User: The target is a DUF192 domain-containing protein from Brevibacillus.

Target sequence: MKIWNATKNRMIAQQAKCADTSVTRMLGLLGRSTLPEGQALIINPCKAVHTWFMRFSIDCLFVDQHGEIVHLMEELQPWRYTPFIKRAAYVIELPAHTIRNTQTEIGDRLEITS

Starting minibinder: DEDVVFSLDMEFNKEGKVTGIKLGISEDEDDYDEIFKLGIKAMKRAAKIIKEEGASKYTKDEVEDAIETLFEKLLEEQ

Structure prediction before any mutation:
Amino acid sequence: MKIWNATKNRMIAQQAKCADTSVTRMLGLLGRSTLPEGQALIINPCKAVHTWFMRFSIDCLFVDQHGEIVHLMEELQPWRYTPFIKRAAYVIELPAHTIRNTQTEIGDRLEITS
Amino acid sequence: DEDVVFSLDMEFNKEGKVTGIKLGISEDEDDYDEIFKLGIKAMKRAAKIIKEEGASKYTKDEVEDAIETLFEKLLEEQ
Repeated sequence: MKIWNATKNRMIAQQAKCADTSVTRMLGLLGRSTLPEGQALIINPCKAVHTWFMRFSIDCLFVDQHGEIVHLMEELQPWRYTPFIKRAAYVIELPAHTIRNTQTEIGDRLEITS
Repeated sequence: DEDVVFSLDMEFNKEGKVTGIKLGISEDEDDYDEIFKLGIKAMKRAAKIIKEEGASKYTKDEVEDAIETLFEKLLEEQ
């Protein structure tokens, strides 16, 4: 899957995977030393994330059912838990600095394609 | 961070051993699910062990592994 920021006309991820079980959501980044540039993990459904057992920081996008970014966090550190984001339908976990490097903002519209 | 309801931070000496654990927990604790509450309990136990057994005994990785082990044990008790 690819993730495109249609508002900014920028690629966010070339190789995204979806985690849709509690096990795959937990295991998706577990044991990794990094999340490579161009990769992403889509956690669906999801309104809040924790970074327990992670060894590196990530960027997070909280996205509604229409593909609009309703909240974001840059460089979310390990051992954190986020608030519940009421409007979020799913979360996208990205390499640190991806939000800054793509100039992605709250209100931007995302497109996810195969 | 202002945008989180929970944080755990480790303090280190110059040899890289853990000297303390600080927990930041939001007043809105009722929004936590039961699995997350067990994780908090495991982290509080780890913080107590570090304080009681003496600071500077464990590395970051050893503390993180202990928290995971404590969490798994707490899940089994449910």

Reply: Every structure here is computed rather than measured, and every verdict on binding comes from a prediction for the interface.

User: Does predicted binding survive D9E, Y32K and E68A intact?

Reply: No, it weakens sharply. In the starting binder, Asp9 forms a salt bridge with the target's Arg80, loop residue Tyr32 rests on its Tyr81, and Glu68, in the second helix, leans on its Phe53. The variant has no reliable placement on the target, so its contacts are unknown and no single change can be blamed.

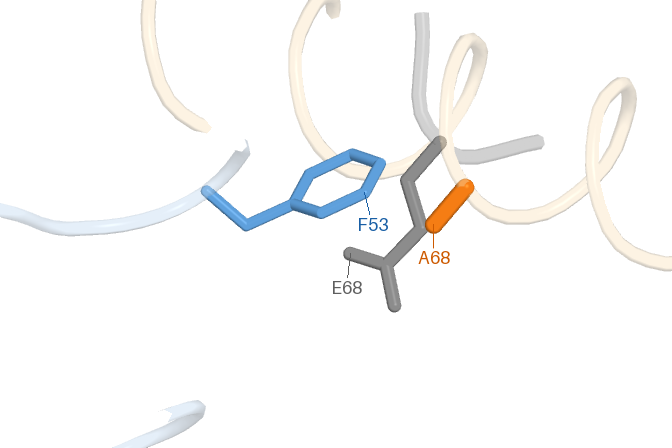
E68A beside the target's Phe53, with the old side chain gray, the new one orange and target residues blue. Each close-up shows one of several predicted models, with close polar atoms joined by dashes; a bond that most other predictions lack is treated as absent in the text.

User: Are E64W and D65W expected to be harmful or helpful?

Reply: Very harmful, apparently. Both acids sit in the binder's second helix and pair with the target's Arg55, and Glu64 also touches and hydrogen-bonds to the target's Trp79. Tryptophans remove the charges and add considerable bulk, which may be why no convincing complex emerges.

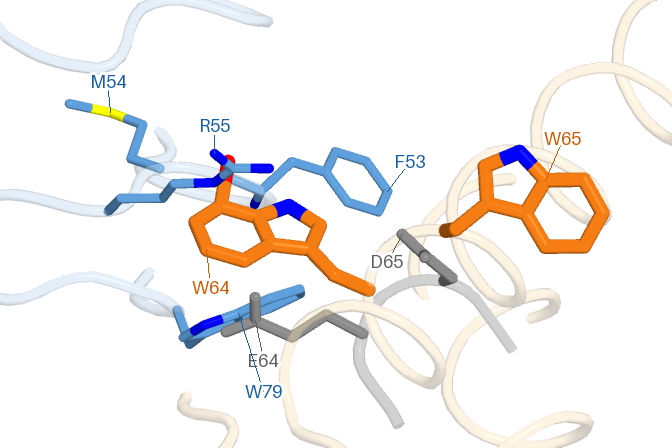
E64W and D65W with the target's Phe53, Met54, Arg55 and Trp79.

User: Weaker or stronger in the predictions: the binder with V5A, D33W and E64N?

Reply: Much weaker. Val5, in the binder's first strand, makes a backbone hydrogen bond to the target's Tyr81 and lies against that residue and Pro83. Alanine offers less surface, and asparagine cannot keep Glu64's salt bridge. Asp33 has no lasting contact to lose. The variant's position is uncertain, so these are only possible causes.

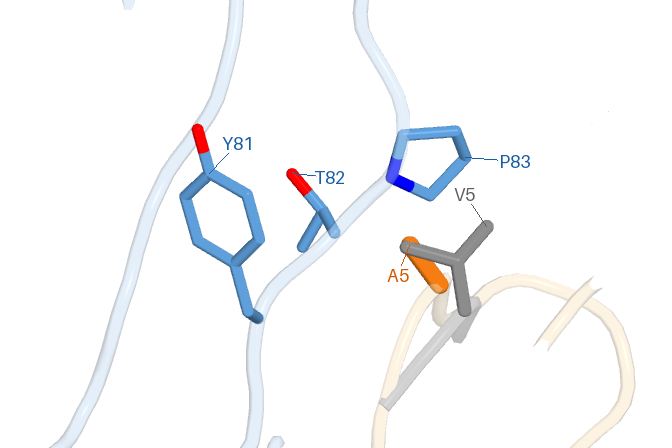
V5A near the target's Tyr81, Thr82 and Pro83.

User: Assume D3Q, S7E and L8I were introduced. Is binding predicted to drop?

Reply: Yes, steeply. The binder's Asp3 only grazes the target, but Ser7 lies against the target's Arg80, and Leu8 nestles on its Trp79 while making backbone hydrogen bonds to both. Isoleucine branches closer to the backbone and might fit this strand pairing poorly, though there is no dependable structure to check.

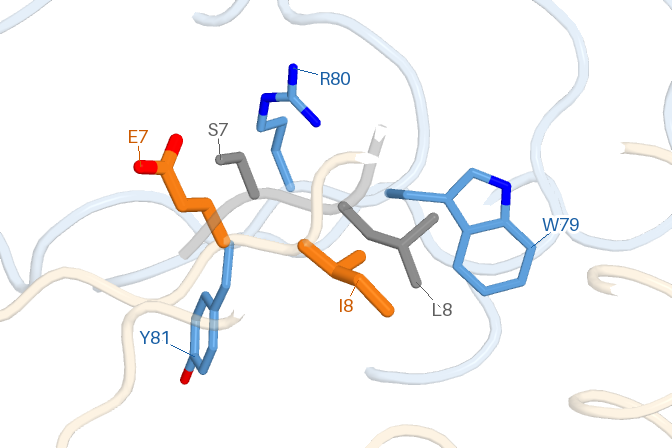
L8I and S7E alongside the target's Trp79, Arg80 and Tyr81.

User: Does modelled binding come through L8F and Y32V intact?

Reply: No, it weakens. The binder trades Leu8 for a larger ring beside the target's Trp79, and Tyr32 for a smaller side chain beside its Tyr81. How this variant would sit is unresolved, and the two effects cannot be separated.

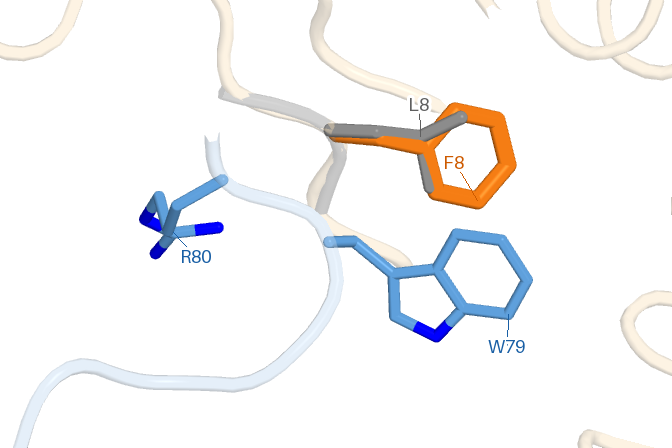
L8F next to the target's Trp79 and Arg80.

User: Do F6I, D33E and E68D harm or help the prediction?

Reply: They appear to harm it badly. The binder's Phe6 covers the target's Arg80 and Tyr81 and bonds to the Tyr81 backbone. Isoleucine removes that ring, while the shorter Asp68 may fall short of the target's Phe53. Asp33 has no regular partner. No trustworthy arrangement shows which change matters.

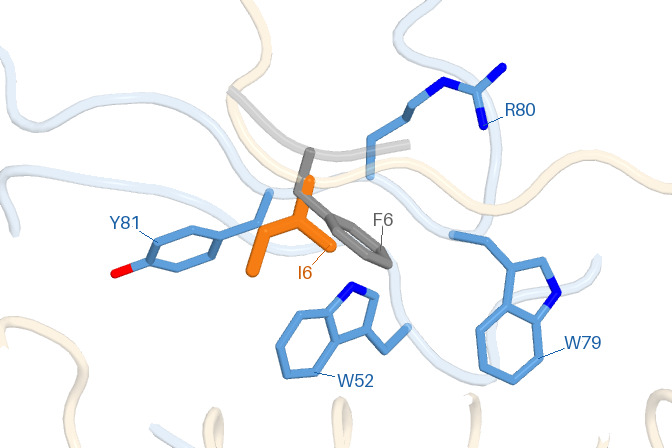
F6I among the target's Trp52, Trp79, Arg80 and Tyr81.

User: Is the binder with V4A, I67H and E68D predicted to be weaker or stronger?

Reply: Far weaker. The binder's Val4 touches the target's Arg80 and Tyr81, Ile67 its Trp79, and Glu68 its Phe53. Each replacement is smaller or more polar, so thinner nonpolar contact is a plausible cause, although the variant cannot be placed with confidence.

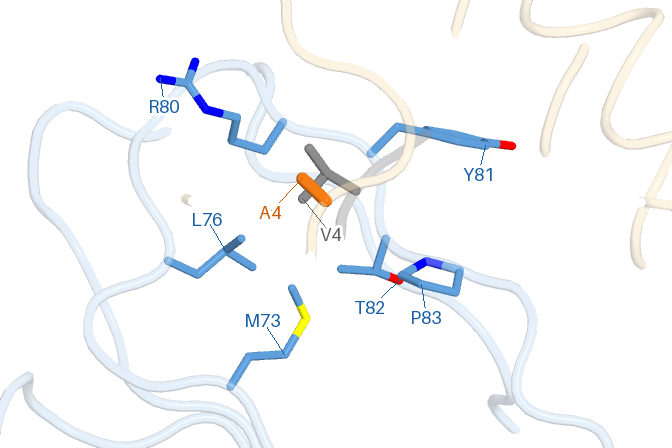
V4A with nearby target residues, including Arg80, Tyr81 and Pro83.

User: Suppose E64L alone were introduced. Is binding predicted to drop?

Reply: Yes, it is predicted to fall. Leucine can supply neither the salt bridge to the target's Arg55 nor the side-chain hydrogen bond to its Trp79. The new contacts are unknown, but this isolated change suggests that the binder's Glu64 contributes through its polar tip. The starting design remains the current lead.

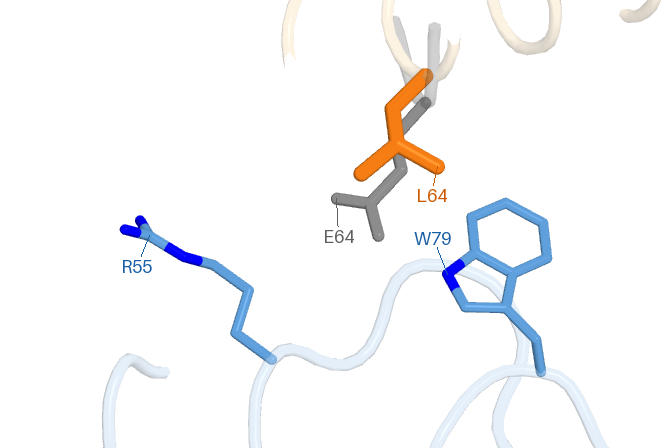
E64L by the target's Arg55 and Trp79.

User: Does computed binding survive I40L intact?

Reply: Yes, essentially intact. In the binder's first helix, isoleucine and leucine alike just brush the target's Trp52, so the swap probably matters little. It is not carried forward.

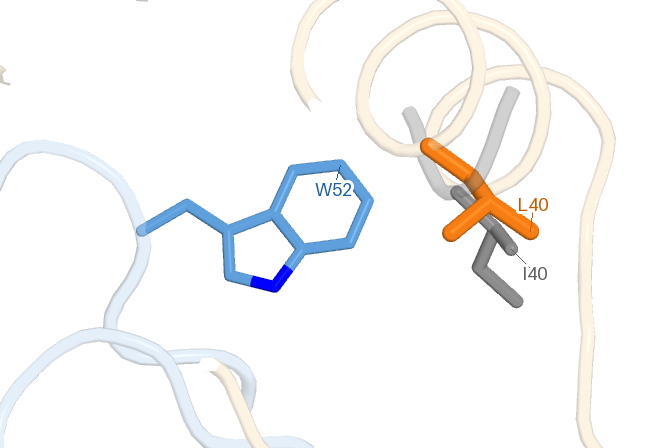
I40L near the target's Trp52.

User: Are E2N and E68M harmful or helpful to predicted binding?

Reply: Helpful, apparently, and this becomes the current lead. Binder position 2 makes no stable contact either way. Met68 lies on the target's Phe53 as Glu68 did, and a long uncharged side chain plausibly suits that ring better, though neither change is tested alone. The gain comes even as the target's Arg55 loses its packing with Glu64 and its salt bridge with Asp65.

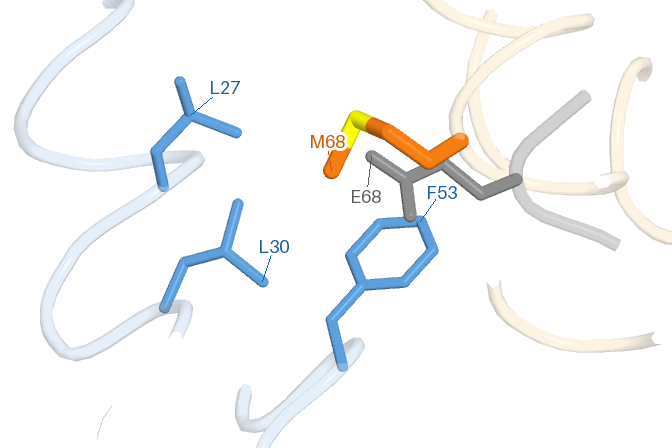
E68M with the target's Leu27, Leu30 and Phe53.

User: Weaker or stronger, as modelled: the current lead with Y32V, F36D and G39M?

Reply: Stronger, so all three are kept. In the binder's first helix, Gly39 scarcely reaches the target's Trp52, whereas Met39 settles against both Trp52 and Phe53. Asp36 gives up Phe36's packing on the target's His50 and Trp52, but still touches Tyr81 and now hydrogen-bonds to it. Val32 keeps its contact with Tyr81.

Elsewhere, the binder's Asp31 reaches the target's Phe84 and Glu64 reaches Phe53, while Val5 and Phe6 lose some packing. Filling the space beside glycine is an attractive explanation, but the credit belongs to the set.

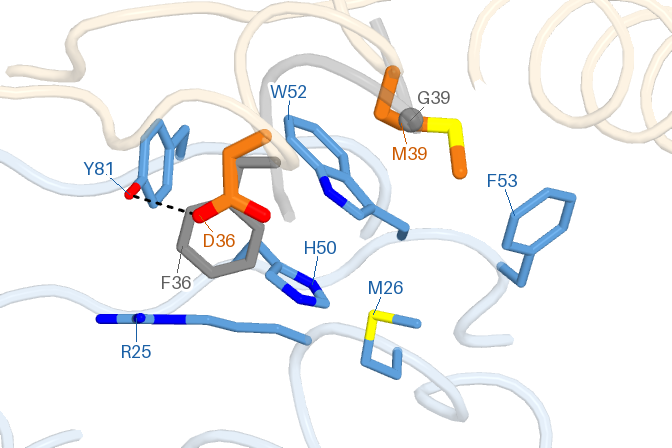
F36D and G39M amid target residues including His50, Trp52, Phe53 and Tyr81.

User: Assume N2Y, M43R and D61Q came next. Is binding predicted to drop?

Reply: Yes, heavily. The binder's Met43 rests against the target's Trp52 and Trp79, where arginine would bring a charge into a largely nonpolar patch. Glutamine cannot preserve Asp61's salt bridge to the target's Arg55, and Asn2 is peripheral. Either of those charge changes could contribute, but no credible complex is found.

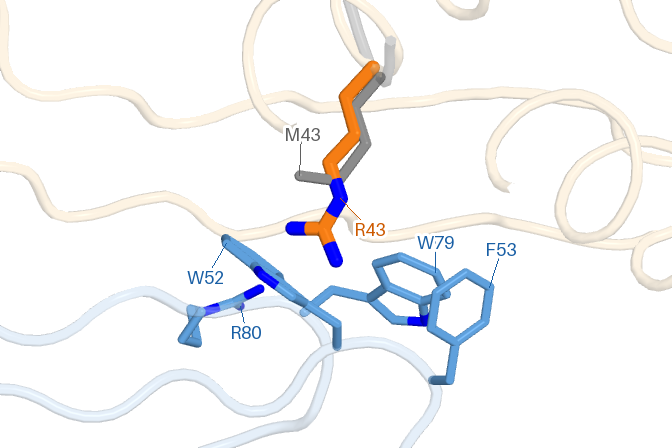
M43R, laid onto the earlier design's pose, with the target's Trp52, Phe53, Trp79 and Arg80.

User: Does predicted binding hold up under V5T, S7T and V32D?

Reply: No, it weakens greatly. The binder's Val5 and Val32 both lie against the target's Tyr81, and both become polar, while Ser7 gains a methyl group beside the target's Arg80. That tyrosine may prefer nonpolar neighbors at these spots, though the variant's placement is too doubtful to tell.

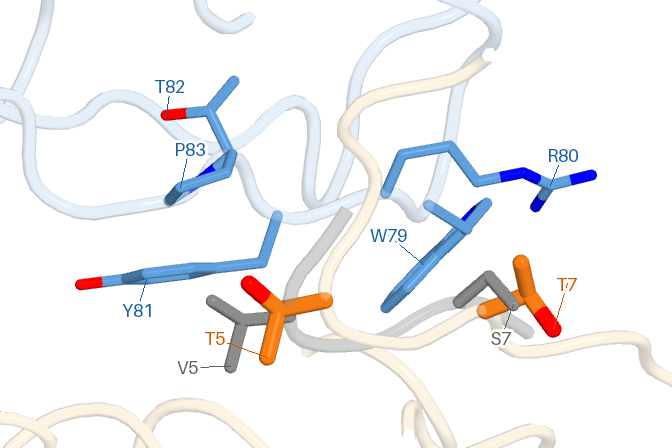
V5T and S7T along the target's stretch from Trp79 to Pro83.

User: Are E27Y, M43I and R45E expected to be harmful or helpful?

Reply: Helpful, apparently, giving a new current lead. Ile43 keeps methionine's contacts with the target's Trp52 and Trp79, and binder positions 27 and 45 have no persistent contact before or after. The binder's Asp36 gains a hydrogen bond to Trp52, Glu64 regains one to Trp79, and Val5 returns to Pro83, while Val4 leaves Tyr81 and Asp31 slips from Phe84. The fit may have improved overall, but the contacts do not single out a change.

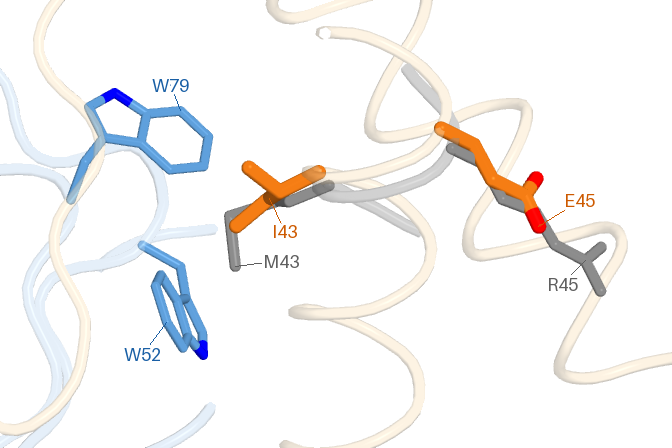
M43I and R45E shown with the target's Trp52 and Trp79.

User: Is binding computed to be weaker or stronger with M39Y?

Reply: Much weaker. Tyrosine still touches the target's Trp52 and Phe53, but the binder loses the hydrogen bonds from Asp36 to Trp52 and from Glu64 to Trp79, along with a salt bridge between its Asp33 and the target's Arg25. The bulky, rigid ring probably disturbs a fit that flexible methionine allows.

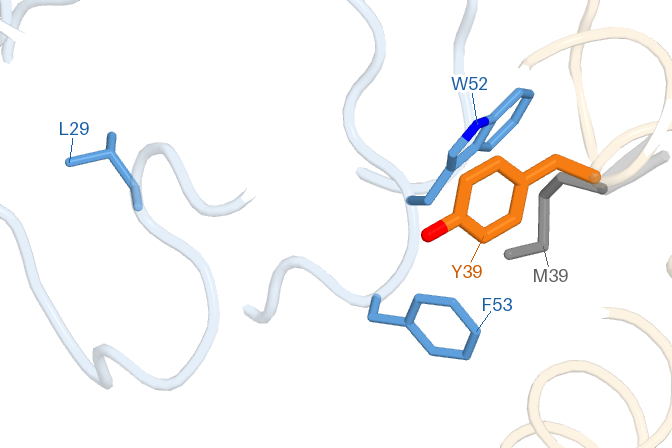
M39Y with the target's Leu29, Trp52 and Phe53.

User: Say L8F, D9S and D36M were introduced. Is binding predicted to drop?

Reply: Yes, a long way. The binder's Phe8 retains leucine's contacts, but Ser9 makes only a hydrogen bond to the target's Arg80 in place of a salt bridge. Met36 lies against the target's His50, Trp52 and Tyr81 without aspartate's hydrogen bonds to those last two. The binder's Val4 and Val5 gain packing, and Asp33 loses Arg25. Extra nonpolar contact seems not to repay the lost polar bonds.

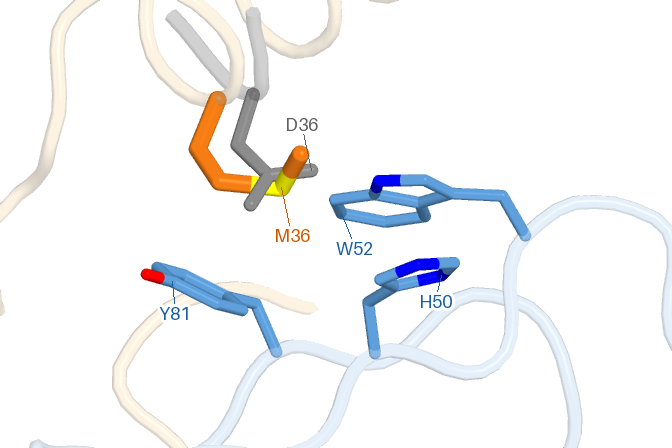
D36M among the target's His50, Trp52 and Tyr81.

User: Does modelled binding survive D9N and I43A intact?

Reply: No, it weakens severely. The binder's Asn9 lacks the charge that pairs with the target's Arg80, and Ala43 is probably too small to span the target's Trp52 and Trp79. Both are plausible losses, but the variant yields no reliable structure.

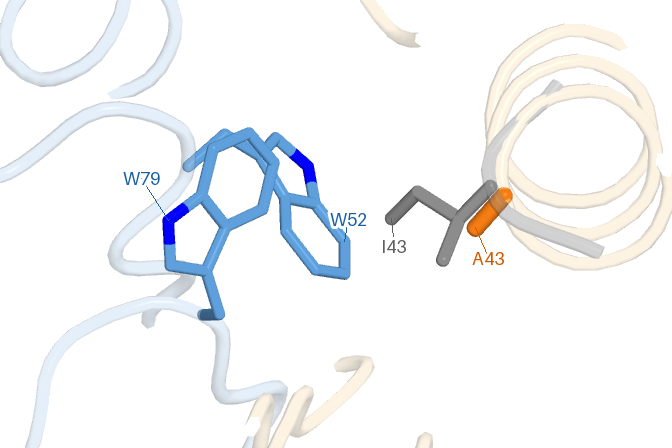
I43A, laid onto the earlier design's pose, near the target's Trp52 and Trp79.

User: Is D31H harmful or helpful in the predictions?

Reply: Helpful, apparently, and it joins the current lead. In this binder loop, Asp31 only skims the target's Tyr81 and Phe84, whereas His31 rests on Phe84, probably because a ring suits that aromatic surface. The binder's Asp33 gains a backbone hydrogen bond to Tyr81 and loses its salt bridge to Arg25, which therefore looks dispensable.

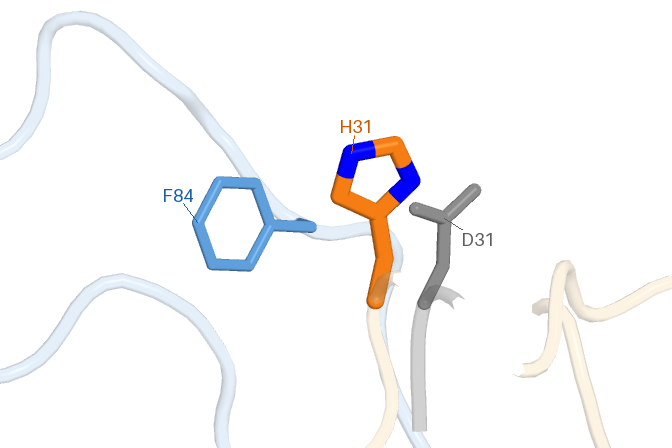
D31H beside the target's Phe84.

User: Weaker or stronger, by prediction: the binder with D9E and E64K?

Reply: Far weaker. Glutamate lengthens the binder's link from position 9 to the target's Arg80. Lysine reverses the charge of Glu64, which touches the target's Phe53 and Trp79 and accepts a hydrogen bond from the latter, something lysine's side chain cannot do. With no dependable placement, the blame stays undivided.

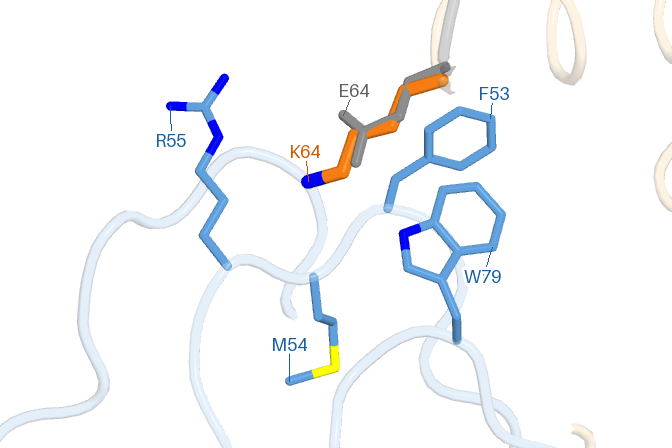
E64K, laid onto the earlier design's pose, with the target's Phe53, Met54, Arg55 and Trp79.

User: Which design comes out best overall?

Reply: The lead completed by D31H, which also carries E2N, E27Y, Y32V, F36D, G39M, M43I, R45E and E68M. Its interface is confidently modelled, and it is predicted to bind far better than the start.

Final sequence: DNDVVFSLDMEFNKEGKVTGIKLGISYDEDHVDEIDKLMIKAIKEAAKIIKEEGASKYTKDEVEDAIMTLFEKLLEEQ

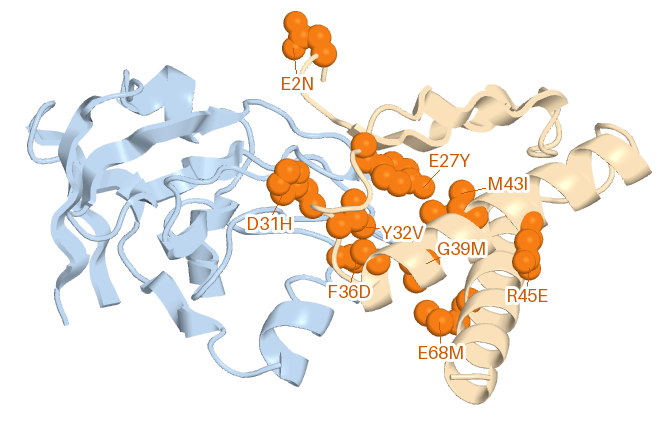
The whole final complex, with the target pale blue, the binder pale orange and side chains that differ from the start as orange spheres.

User: What does this target want from a binder?

Reply: The predictions favor a strand that pairs with the target's backbone from Trp79 to Tyr81, using the binder's nonpolar Val5, Phe6 and Leu8, with Asp9 meeting Arg80. They also favor nonpolar helix side chains over the target's Trp52, Phe53 and Trp79: flexible methionine at binder positions 39 and 68, and isoleucine at 43 and 67.

Among these, the models favor hydrogen-bond acceptors, with the binder's Asp36 facing the target's Trp52 and Tyr81 and its Glu64 facing Trp79. In the binder's loop, Val32 covers the target's Tyr81 and a ring at position 31 suits its Phe84.

The clearest things to avoid are tyrosine at binder position 39 and leucine at 64, each unfavorable alone. Every variant that replaces Asp9 or Glu64, alters the strand, or puts alanine or arginine at 43 is also predicted to bind worse, but most of that evidence comes from combined changes and uncertain structures.